# Nanobody substitutions against a Neomicrococcus methyltransferase

The target is methylated-DNA-[protein]-cysteine S-methyltransferase from Neomicrococcus, or one domain of it: MNALMIITEPLFNEPFHMVLDSSDRAVLASGFGSLEELIARMPSAHQQLPQVDEAAEAPERAWIQDYAAGNLEALNRFTVRQSGTEFSQQCWKTLRSIAPGEPLTYSQFAAEAGRPAAVRAAASTCARNLVALVVPCHRVVRTDGSAGNYLFGTELKEKILRFEATNA

The starting binder is a nanobody: QVQLVESGGGLVQAGGSLRLSCAASRSISSFWYMGWYRQAPGKQRELVADILGGRTTNYADSVKGRFTIARDNAKNTAYLQMNSLKPEDTAVYYCNANRFGINSEALWGQGTQVTVSS

Computed backbone of the complex, before any changes:
């Protein structure tokens, strides 16, 4: 990996940033608001790489735009890579299997990830997810139906959930 | 099998009020999403109001300040209070609810007619 390729697109009235590996175009991180804060959450080795703005015609920009237009399955087009334990990897894979408009409770998520008794550990993997939206930790909610915590704020999580429910 | 049953529709004069109710036939799971949609003749179905987790509400611009959605989580029932009704509110109103879980399908009621005369 020689550089971090940076995409920024408007989404939900926020800047949405995506950080790609220059060599294979896997998504390493994504998030709303500050690019500097997103980069700061990545492994330190990644933070030292050159940052290069991606071309306007990059297919990943179009996929973000497709999602914004209501083509909710566009998120499945991305290749993702993030470091973690075997359980974290299973949880992040499980997150990507949650259909838009069909969120799980944290207990259902832990069970789907193969460890029904490990609800707190599964919730922690949601909090450590570096690849917001594409690895859809926003699709896990509390048993009372409230959105719960979200790194980018509860209001944004609710906006995304509503968007996905109405555009499914 | 869970079904949604709407009630409270009818004919009302402009400026009047109606309260719609939507109840699930069984309370076997909590709904994370309940909403009201409407469809006037010749128009696409549109969102009127929805509620997440029983607390966070959203309204179409055309009904803000006039309509109020509420939810009784213990009864799995959503309510739509419609005040200051206008002839353009005339439509079939549909209740929608979504449950948690893999392959959960959205639930829809059969609709209730609201007619606002001038």
């Amino acid at each position: 990996m020689n550089a971090l390729m940076i995409i920024t697109e408007p989404l939900f009235n926020e800047p949405f940033h995506m950080v790609l590996d220059s060599s294979d175009r896997a998504v390493l991180a994504s998030g709303f608001g500050s690019l500097e804060e997103l980069i700061a959450r990545m492994p330190s080795a990644h933070q030292q790489l050159p940052q290069v703005d991606e071309a306007a015609e990059a297919p990943e920009r179009a996929w973000i735009q497709d999602y914004a237009a209501g083509n909710l399955e566009a998120l499945n087009r991305f290749t993702v890579r993030q470091s973690g334990t075997e359980f974290s990897q299973q949880c992040w894979k499980t997150l990507r299997s949650i259909a838009p408009g069909e969120p799980l409770t944290y207990s259902q998520f832990a069970a789907e990830a193969g460890r029904p008794a490990a609800v707190r550990a599964a919730a922690s993997t949601c909090a450590r997810n570096l690849v917001a939206l594409v690895v859809p930790c926003h699709r896990v909610v509390r048993t009372d139906g409230s959105a719960g915590n979200y790194l980018f704020g509860t209001e944004l999580k609710e906006k995304i959930l509503r968007f996905e429910a109405t555009n499914a | 099998q869970v079904q949604l049953v709407e009630s409270g529709g009818g004919l009302v004069q402009a400026g009047g009020s109606l309260r719609l109710s939507c109840a699930a036939s069984r309370s076997i799971s909590s709904f994370w999403y309940m909403g009201w949609y409407r469809q006037a003749p010749g128009k696409q179905r549109e969102l009127v109001a929805d509620i997440l987790g029983g607390r966070t509400t959203n309204y179409a611009d055309s009904v803000k300040g006039r309509f109020t959605i509420a939810r009784d989580n213990a009864k799995n029932t959503a309510y739509l209070q419609m005040n200051s009704l206008k002839p353009e509110d005339t439509a079939v109103y549909y209740c929608n609810a979504n449950r948690f879980g893999i392959n959960s399908e959205a639930l829809w009621g059969q609709g209730t007619q609201v007619t606002v005369s001038s």

The site combines target loops around Pro103 and Gly145 with helical surface that includes Glu112, Glu158 and Arg162. All three of the nanobody's binding loops, CDR1, CDR2 and CDR3, reach it. Numbering is sequential along each chain and follows no antibody scheme, and every substitution is in the binder.

All structures and binding effects here are model predictions, not experimental findings.

## Serine 29 to alanine, glutamate 105 to arginine

Problem: How does the starting design respond to these substitutions in CDR1 and CDR3?

Solution: The predicted effect is positive, and both are carried forward. Neither position holds a steady target contact before or after, so contacts do not explain the gain, and neither substitution can be credited alone.

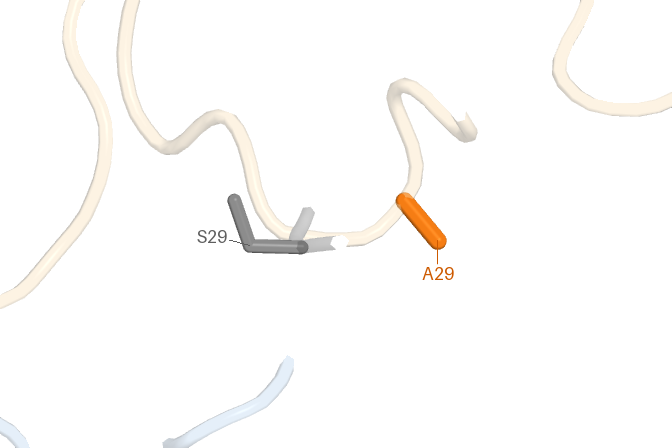
Serine 29 to alanine, with the old binder laid onto the new pose, old side chain gray and new orange; target residues, blue in close-ups, are too distant to draw. Only one of the repeated predictions is pictured each time, with dashes for its possible hydrogen bonds; the text counts only contacts that most of the models share.

## Asparagine 58 to tyrosine

Problem: What does an aromatic ring do at this CDR2 position?

Solution: It is expected to hurt, so asparagine stays. Both side chains rest against target Arg162. The larger ring gains no new partner, and the contacts leave the loss unexplained.

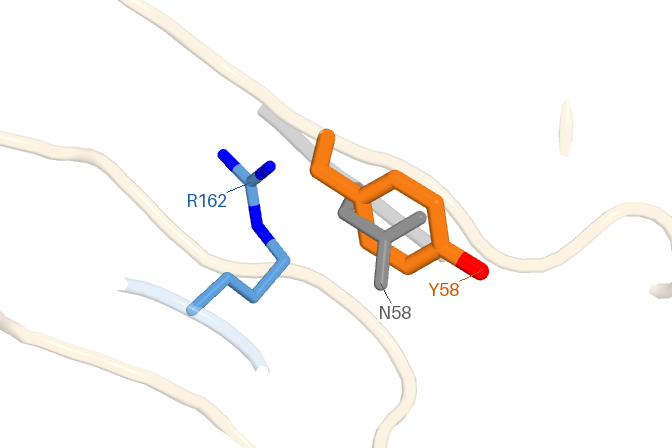
Asparagine 58 to tyrosine, beside target Arg162.

## Isoleucine 102 to arginine

Problem: What happens when this hydrophobic CDR3 residue becomes positively charged?

Solution: The modelled interaction gets stronger, and Arg102 joins the running best. Isoleucine merely lies against target Glu112. Arginine forms a salt bridge with it and also meets target Ser97, hydrogen bonding to its side chain and backbone. A long, charged hydrogen-bond donor probably suits this polar patch better than a hydrocarbon.

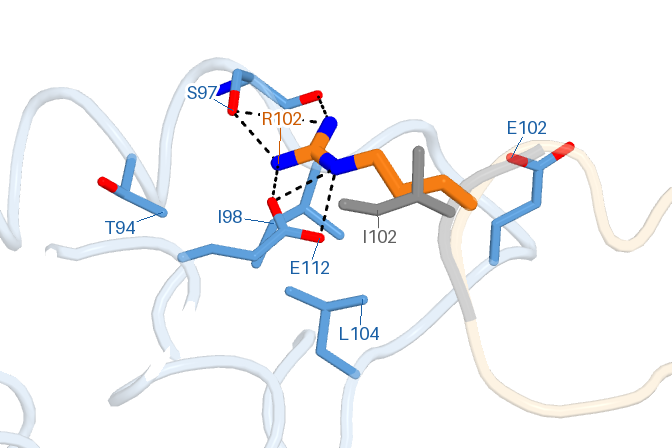
Isoleucine 102 to arginine, among target residues including Ser97 and Glu112.

## Glycine 54 to histidine

Problem: How does the design fare with a side chain at this CDR2 glycine?

Solution: It is expected to be a weaker binder, and glycine stays. Histidine reaches target Asp144, whereas glycine has no steady contact. Glycine permits backbone shapes that other residues find costly, which may matter more than the added contact.

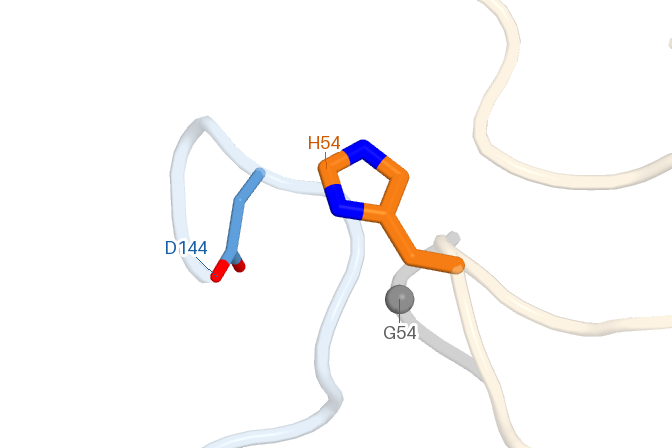
Glycine 54 to histidine, near target Asp144.

## Threonine 56 to alanine, glycine 101 to phenylalanine

Problem: What follows from trimming a CDR2 residue while enlarging one in CDR3?

Solution: The pair is predicted to weaken binding greatly and is dropped. Ala56 still touches target Glu158 and keeps its backbone hydrogen bond to target Arg162, but lacks the hydroxyl that bonded to Glu158.

Phe101 loses glycine's backbone-to-backbone hydrogen bond with target Pro103 and only grazes Pro103 and Gln108. Binder Arg102 also loses its packing against target Ser97. Either substitution could account for the decline.

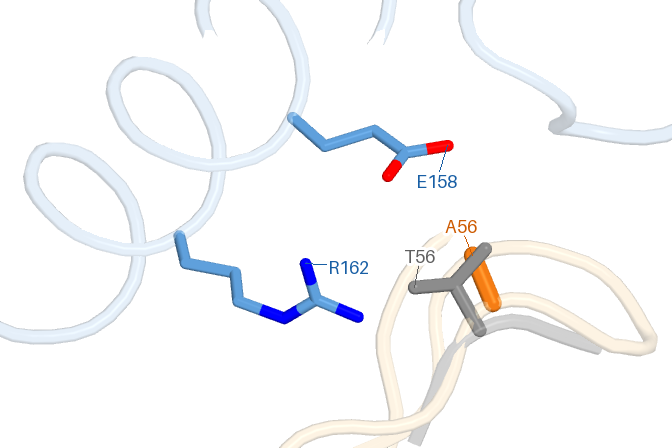
Threonine 56 to alanine, with target Glu158 and Arg162.

## Glycine 54 to tryptophan, asparagine 98 to glutamate

Problem: How does a large ring in CDR2 combine with an acid in CDR3?

Solution: The predicted effect is negative, so neither is kept. Trp54 only brushes target Asp144, while Glu98, like asparagine, makes marginal contact with target Gly101 and Ala165. The result fits a preference for glycine at 54, though the two effects cannot be separated.

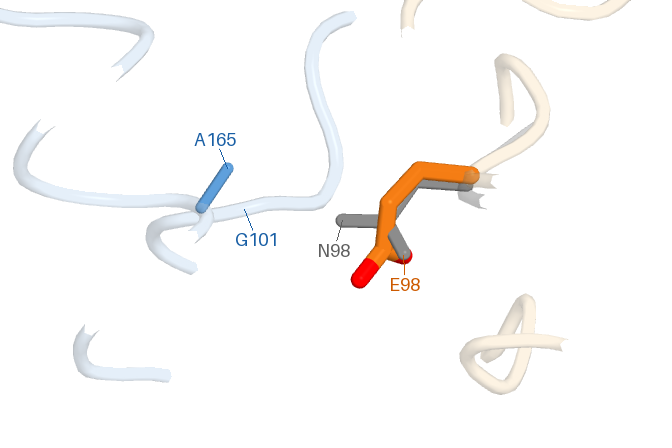
Asparagine 98 to glutamate, near target Gly101 and Ala165.

## Phenylalanine 100 to isoleucine

Problem: What is the effect of exchanging this CDR3 ring for a branched side chain?

Solution: The substitution is predicted to strengthen binding and is carried forward. Phenylalanine contacts target Thr105, Val141, Thr143 and Gly145. Isoleucine keeps the first two, gives up the others and adds target Leu104, while binder Trp32 now reaches Gly145. The smaller hydrophobic group may fit more snugly and let the tryptophan settle.

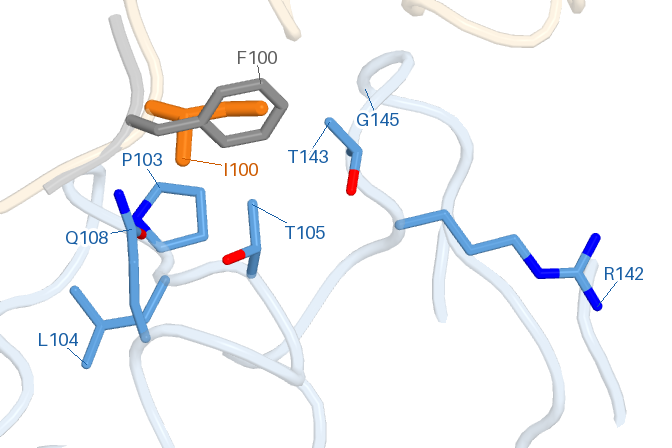
Phenylalanine 100 to isoleucine, among target residues including Leu104, Thr105, Thr143 and Gly145.

## Asparagine 103 to valine

Problem: How does the running best take a branched residue at this CDR3 position?

Solution: The modelled interaction gets much weaker, so asparagine remains. Its backbone hydrogen bonds to target Glu102, whereas valine has no steady contact, and binder Trp32 loses target Gly145. Since the lost bond comes from the backbone, valine's branching close to the main chain may be reshaping the loop.

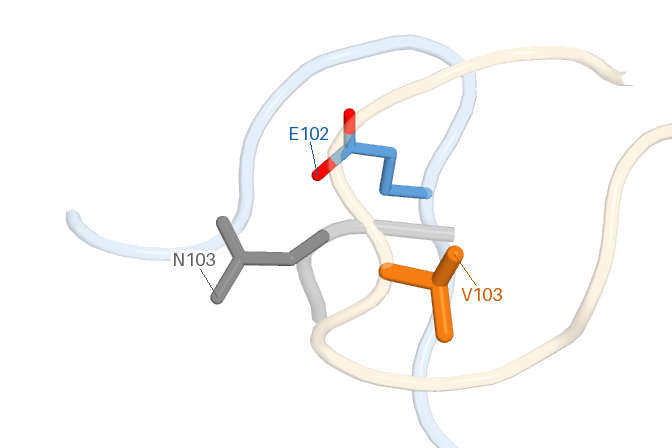
Asparagine 103 to valine, near target Glu102.

## Isoleucine 100 to arginine, serine 104 to tyrosine

Problem: What do two larger side chains do to CDR3?

Solution: This design is expected to be a far weaker binder and is set aside. Beforehand, Ile100 nestles against target Leu104, Thr105 and Val141, and Ser104 just skims target Glu102. The new complex cannot be modelled reliably, so its contacts are unknown. A charge in that largely hydrophobic spot is a plausible cause, but tyrosine may contribute.

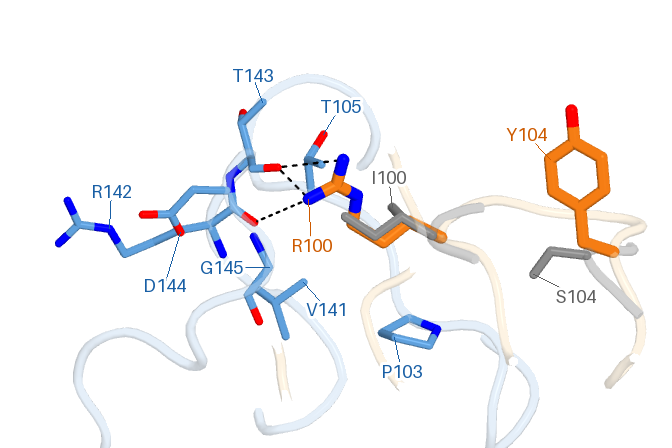
Isoleucine 100 to arginine and serine 104 to tyrosine, with target residues including Pro103, Thr105 and Val141.

## Leucine 52 to aspartate

Problem: What comes of placing a short acid at this CDR2 position?

Solution: The predicted effect is strongly negative, and leucine stays. Leucine lies against target Glu158 and Arg162, whose side chains have hydrocarbon stems. The variant has no trustworthy pose, but aspartate would remove hydrophobic surface and might repel Glu158.

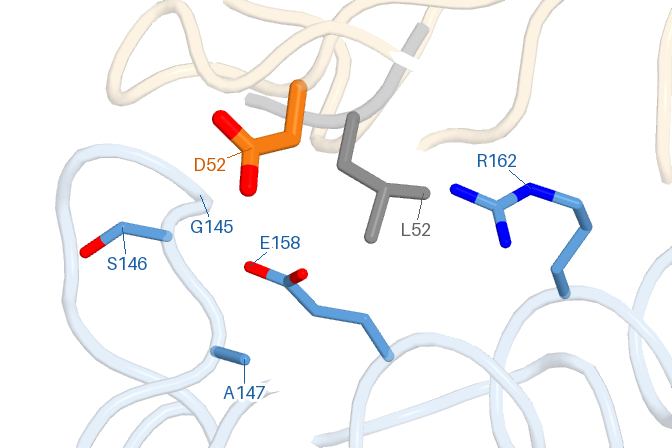
Leucine 52 to aspartate, with target residues including Glu158 and Arg162.

## Tryptophan 32 to isoleucine, asparagine 103 to tyrosine

Problem: How does the design fare when CDR1 loses a ring and CDR3 gains one?

Solution: The pair is expected to hurt and is not kept. Trp32 spans target Gly101, Pro103, Gly145, Leu161 and Ala165, while isoleucine retains only Pro103 and Gly145. Tyr103 preserves the backbone hydrogen bond to target Glu102.

Elsewhere, binder Tyr33 gains target Thr166, binder Leu52 gains target Leu161, and binder Asn98 hydrogen bonds to the backbone of target Gly101, but binder Ile100 loses target Thr105. Losing the broad ring may outweigh these gains, although neither substitution is tested alone.

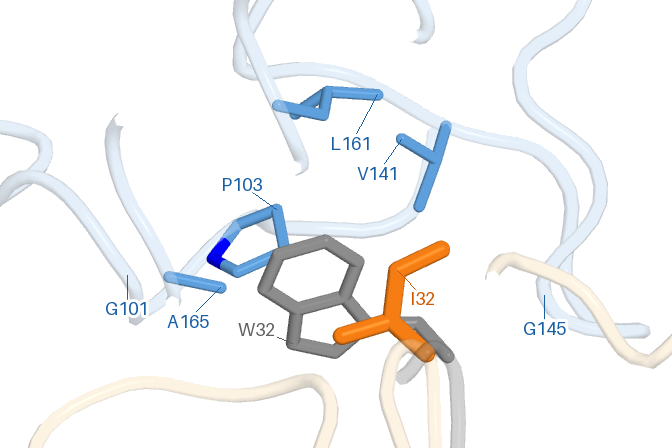
Tryptophan 32 to isoleucine, with target residues including Pro103, Gly145, Leu161 and Ala165.

## Glycine 101 to proline

Problem: What happens when this CDR3 position is made rigid?

Solution: Proline is predicted to weaken binding severely, so glycine remains. Glycine's backbone hydrogen bonds with that of target Pro103, and the variant yields no dependable placement. Proline restricts the backbone and lacks an amide hydrogen. Together with the phenylalanine design, this suggests that the close approach needs a small, flexible residue.

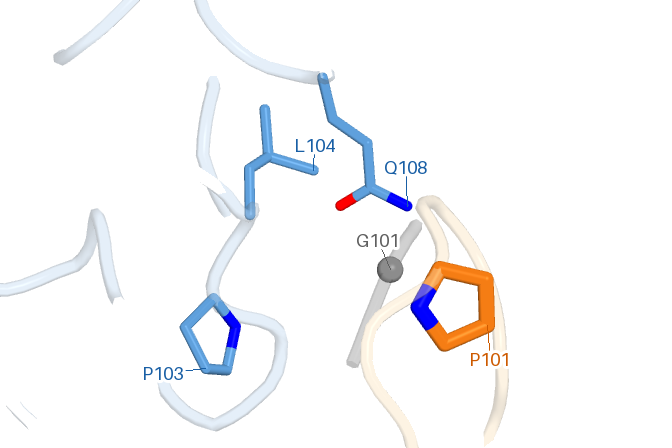
Glycine 101 to proline, near target Pro103, Leu104 and Gln108.

## Asparagine 98 to arginine

Problem: What does a long, basic side chain do at this CDR3 position?

Solution: The design is expected to be a stronger binder and becomes the running best. Asparagine only grazes target Gly101. Arginine lies against target Ala165 and hydrogen bonds to the backbones of Ala165 and Ala168. Backbone carbonyls at the end of a helix welcome a positive donor, which the earlier glutamate could not provide.

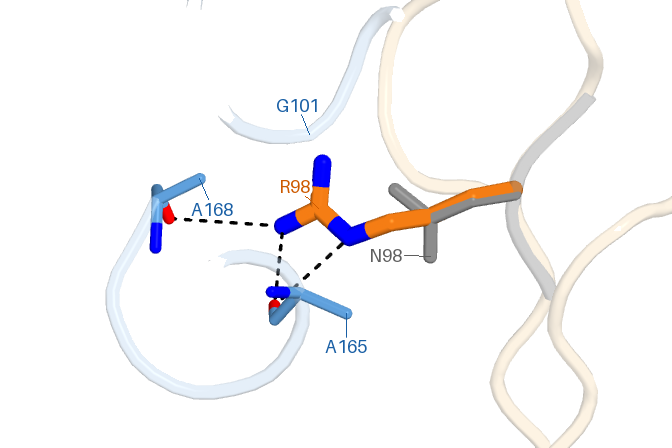
Asparagine 98 to arginine, with target Gly101, Ala165 and Ala168.

## Aspartate 50 to lysine

Problem: What is the result of reversing this CDR2 charge?

Solution: The modelled interaction gets far weaker, and aspartate stays. Asp50 sits against target Arg162 and forms a salt bridge with it. No reliable pose emerges with lysine, which presumably replaces that attraction with repulsion.

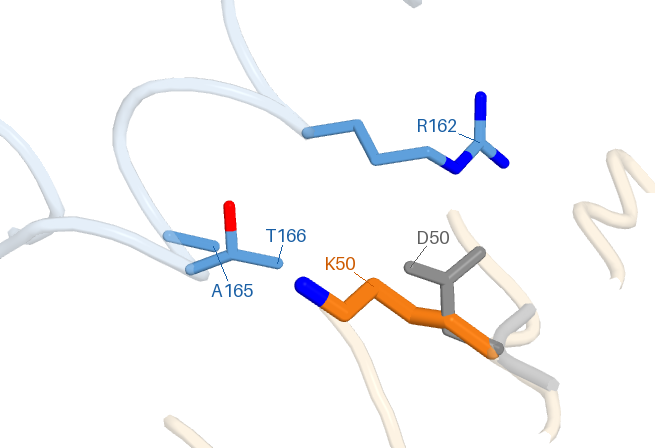
Aspartate 50 to lysine, laid onto the earlier design's pose, with target Arg162, Ala165 and Thr166.

## Asparagine 58 to glutamate

Problem: How does an acid compare with the amide at this CDR2 position?

Solution: Predicted binding is essentially unchanged, so the running best keeps asparagine. Glutamate also rests against target Arg162 but forms no salt bridge. An opposite charge nearby does not guarantee a useful pairing.

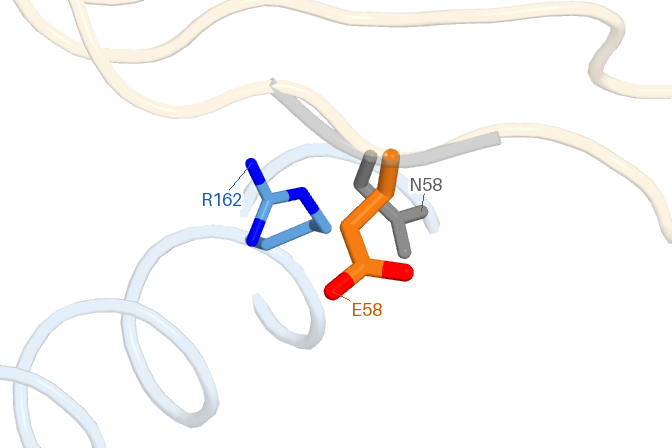
Asparagine 58 to glutamate, beside target Arg162.

## The resulting design

The best design overall carries Ala29, Arg98, Ile100, Arg102 and Arg105: QVQLVESGGGLVQAGGSLRLSCAASRSIASFWYMGWYRQAPGKQRELVADILGGRTTNYADSVKGRFTIARDNAKNTAYLQMNSLKPEDTAVYYCNARRIGRNSRALWGQGTQVTVSS

It is expected to be a much stronger binder than the starting design, and its interface is modelled with confidence.

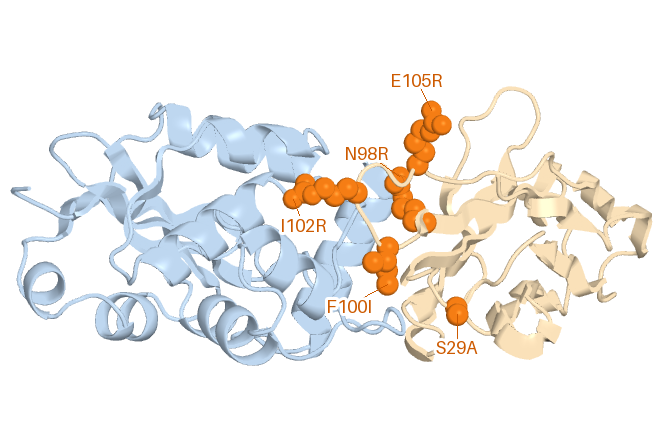
The whole final complex, target pale blue and binder pale orange, with side chains that differ from the start as orange spheres.

## What this target wants from a binder

Around target Glu158 and Arg162, the predictions favor an acid at binder position 50 and a hydrophobic leucine at 52. The hydroxyl of binder Thr56 and the broad ring of binder Trp32 also look worth keeping, though both are changed only in paired substitutions.

In CDR3, the predictions favor arginine at 98 for the target backbone at Ala165 and Ala168, and arginine at 102 for target Ser97 and Glu112. They prefer compact isoleucine at 100, against target Leu104, Thr105 and Val141. Binder Gly101 and Asn103 support backbone hydrogen bonds to target Pro103 and Glu102, respectively. Binder Ala29 and Arg105 are favored as a pair, without a contact to explain why.

The predictions argue against a positive charge at binder position 50, an acid at 52, rings at 54 or 58, proline at 101 and valine at 103. Bulk at 101 and charge at 100 are also suspect, on the less direct evidence of paired substitutions.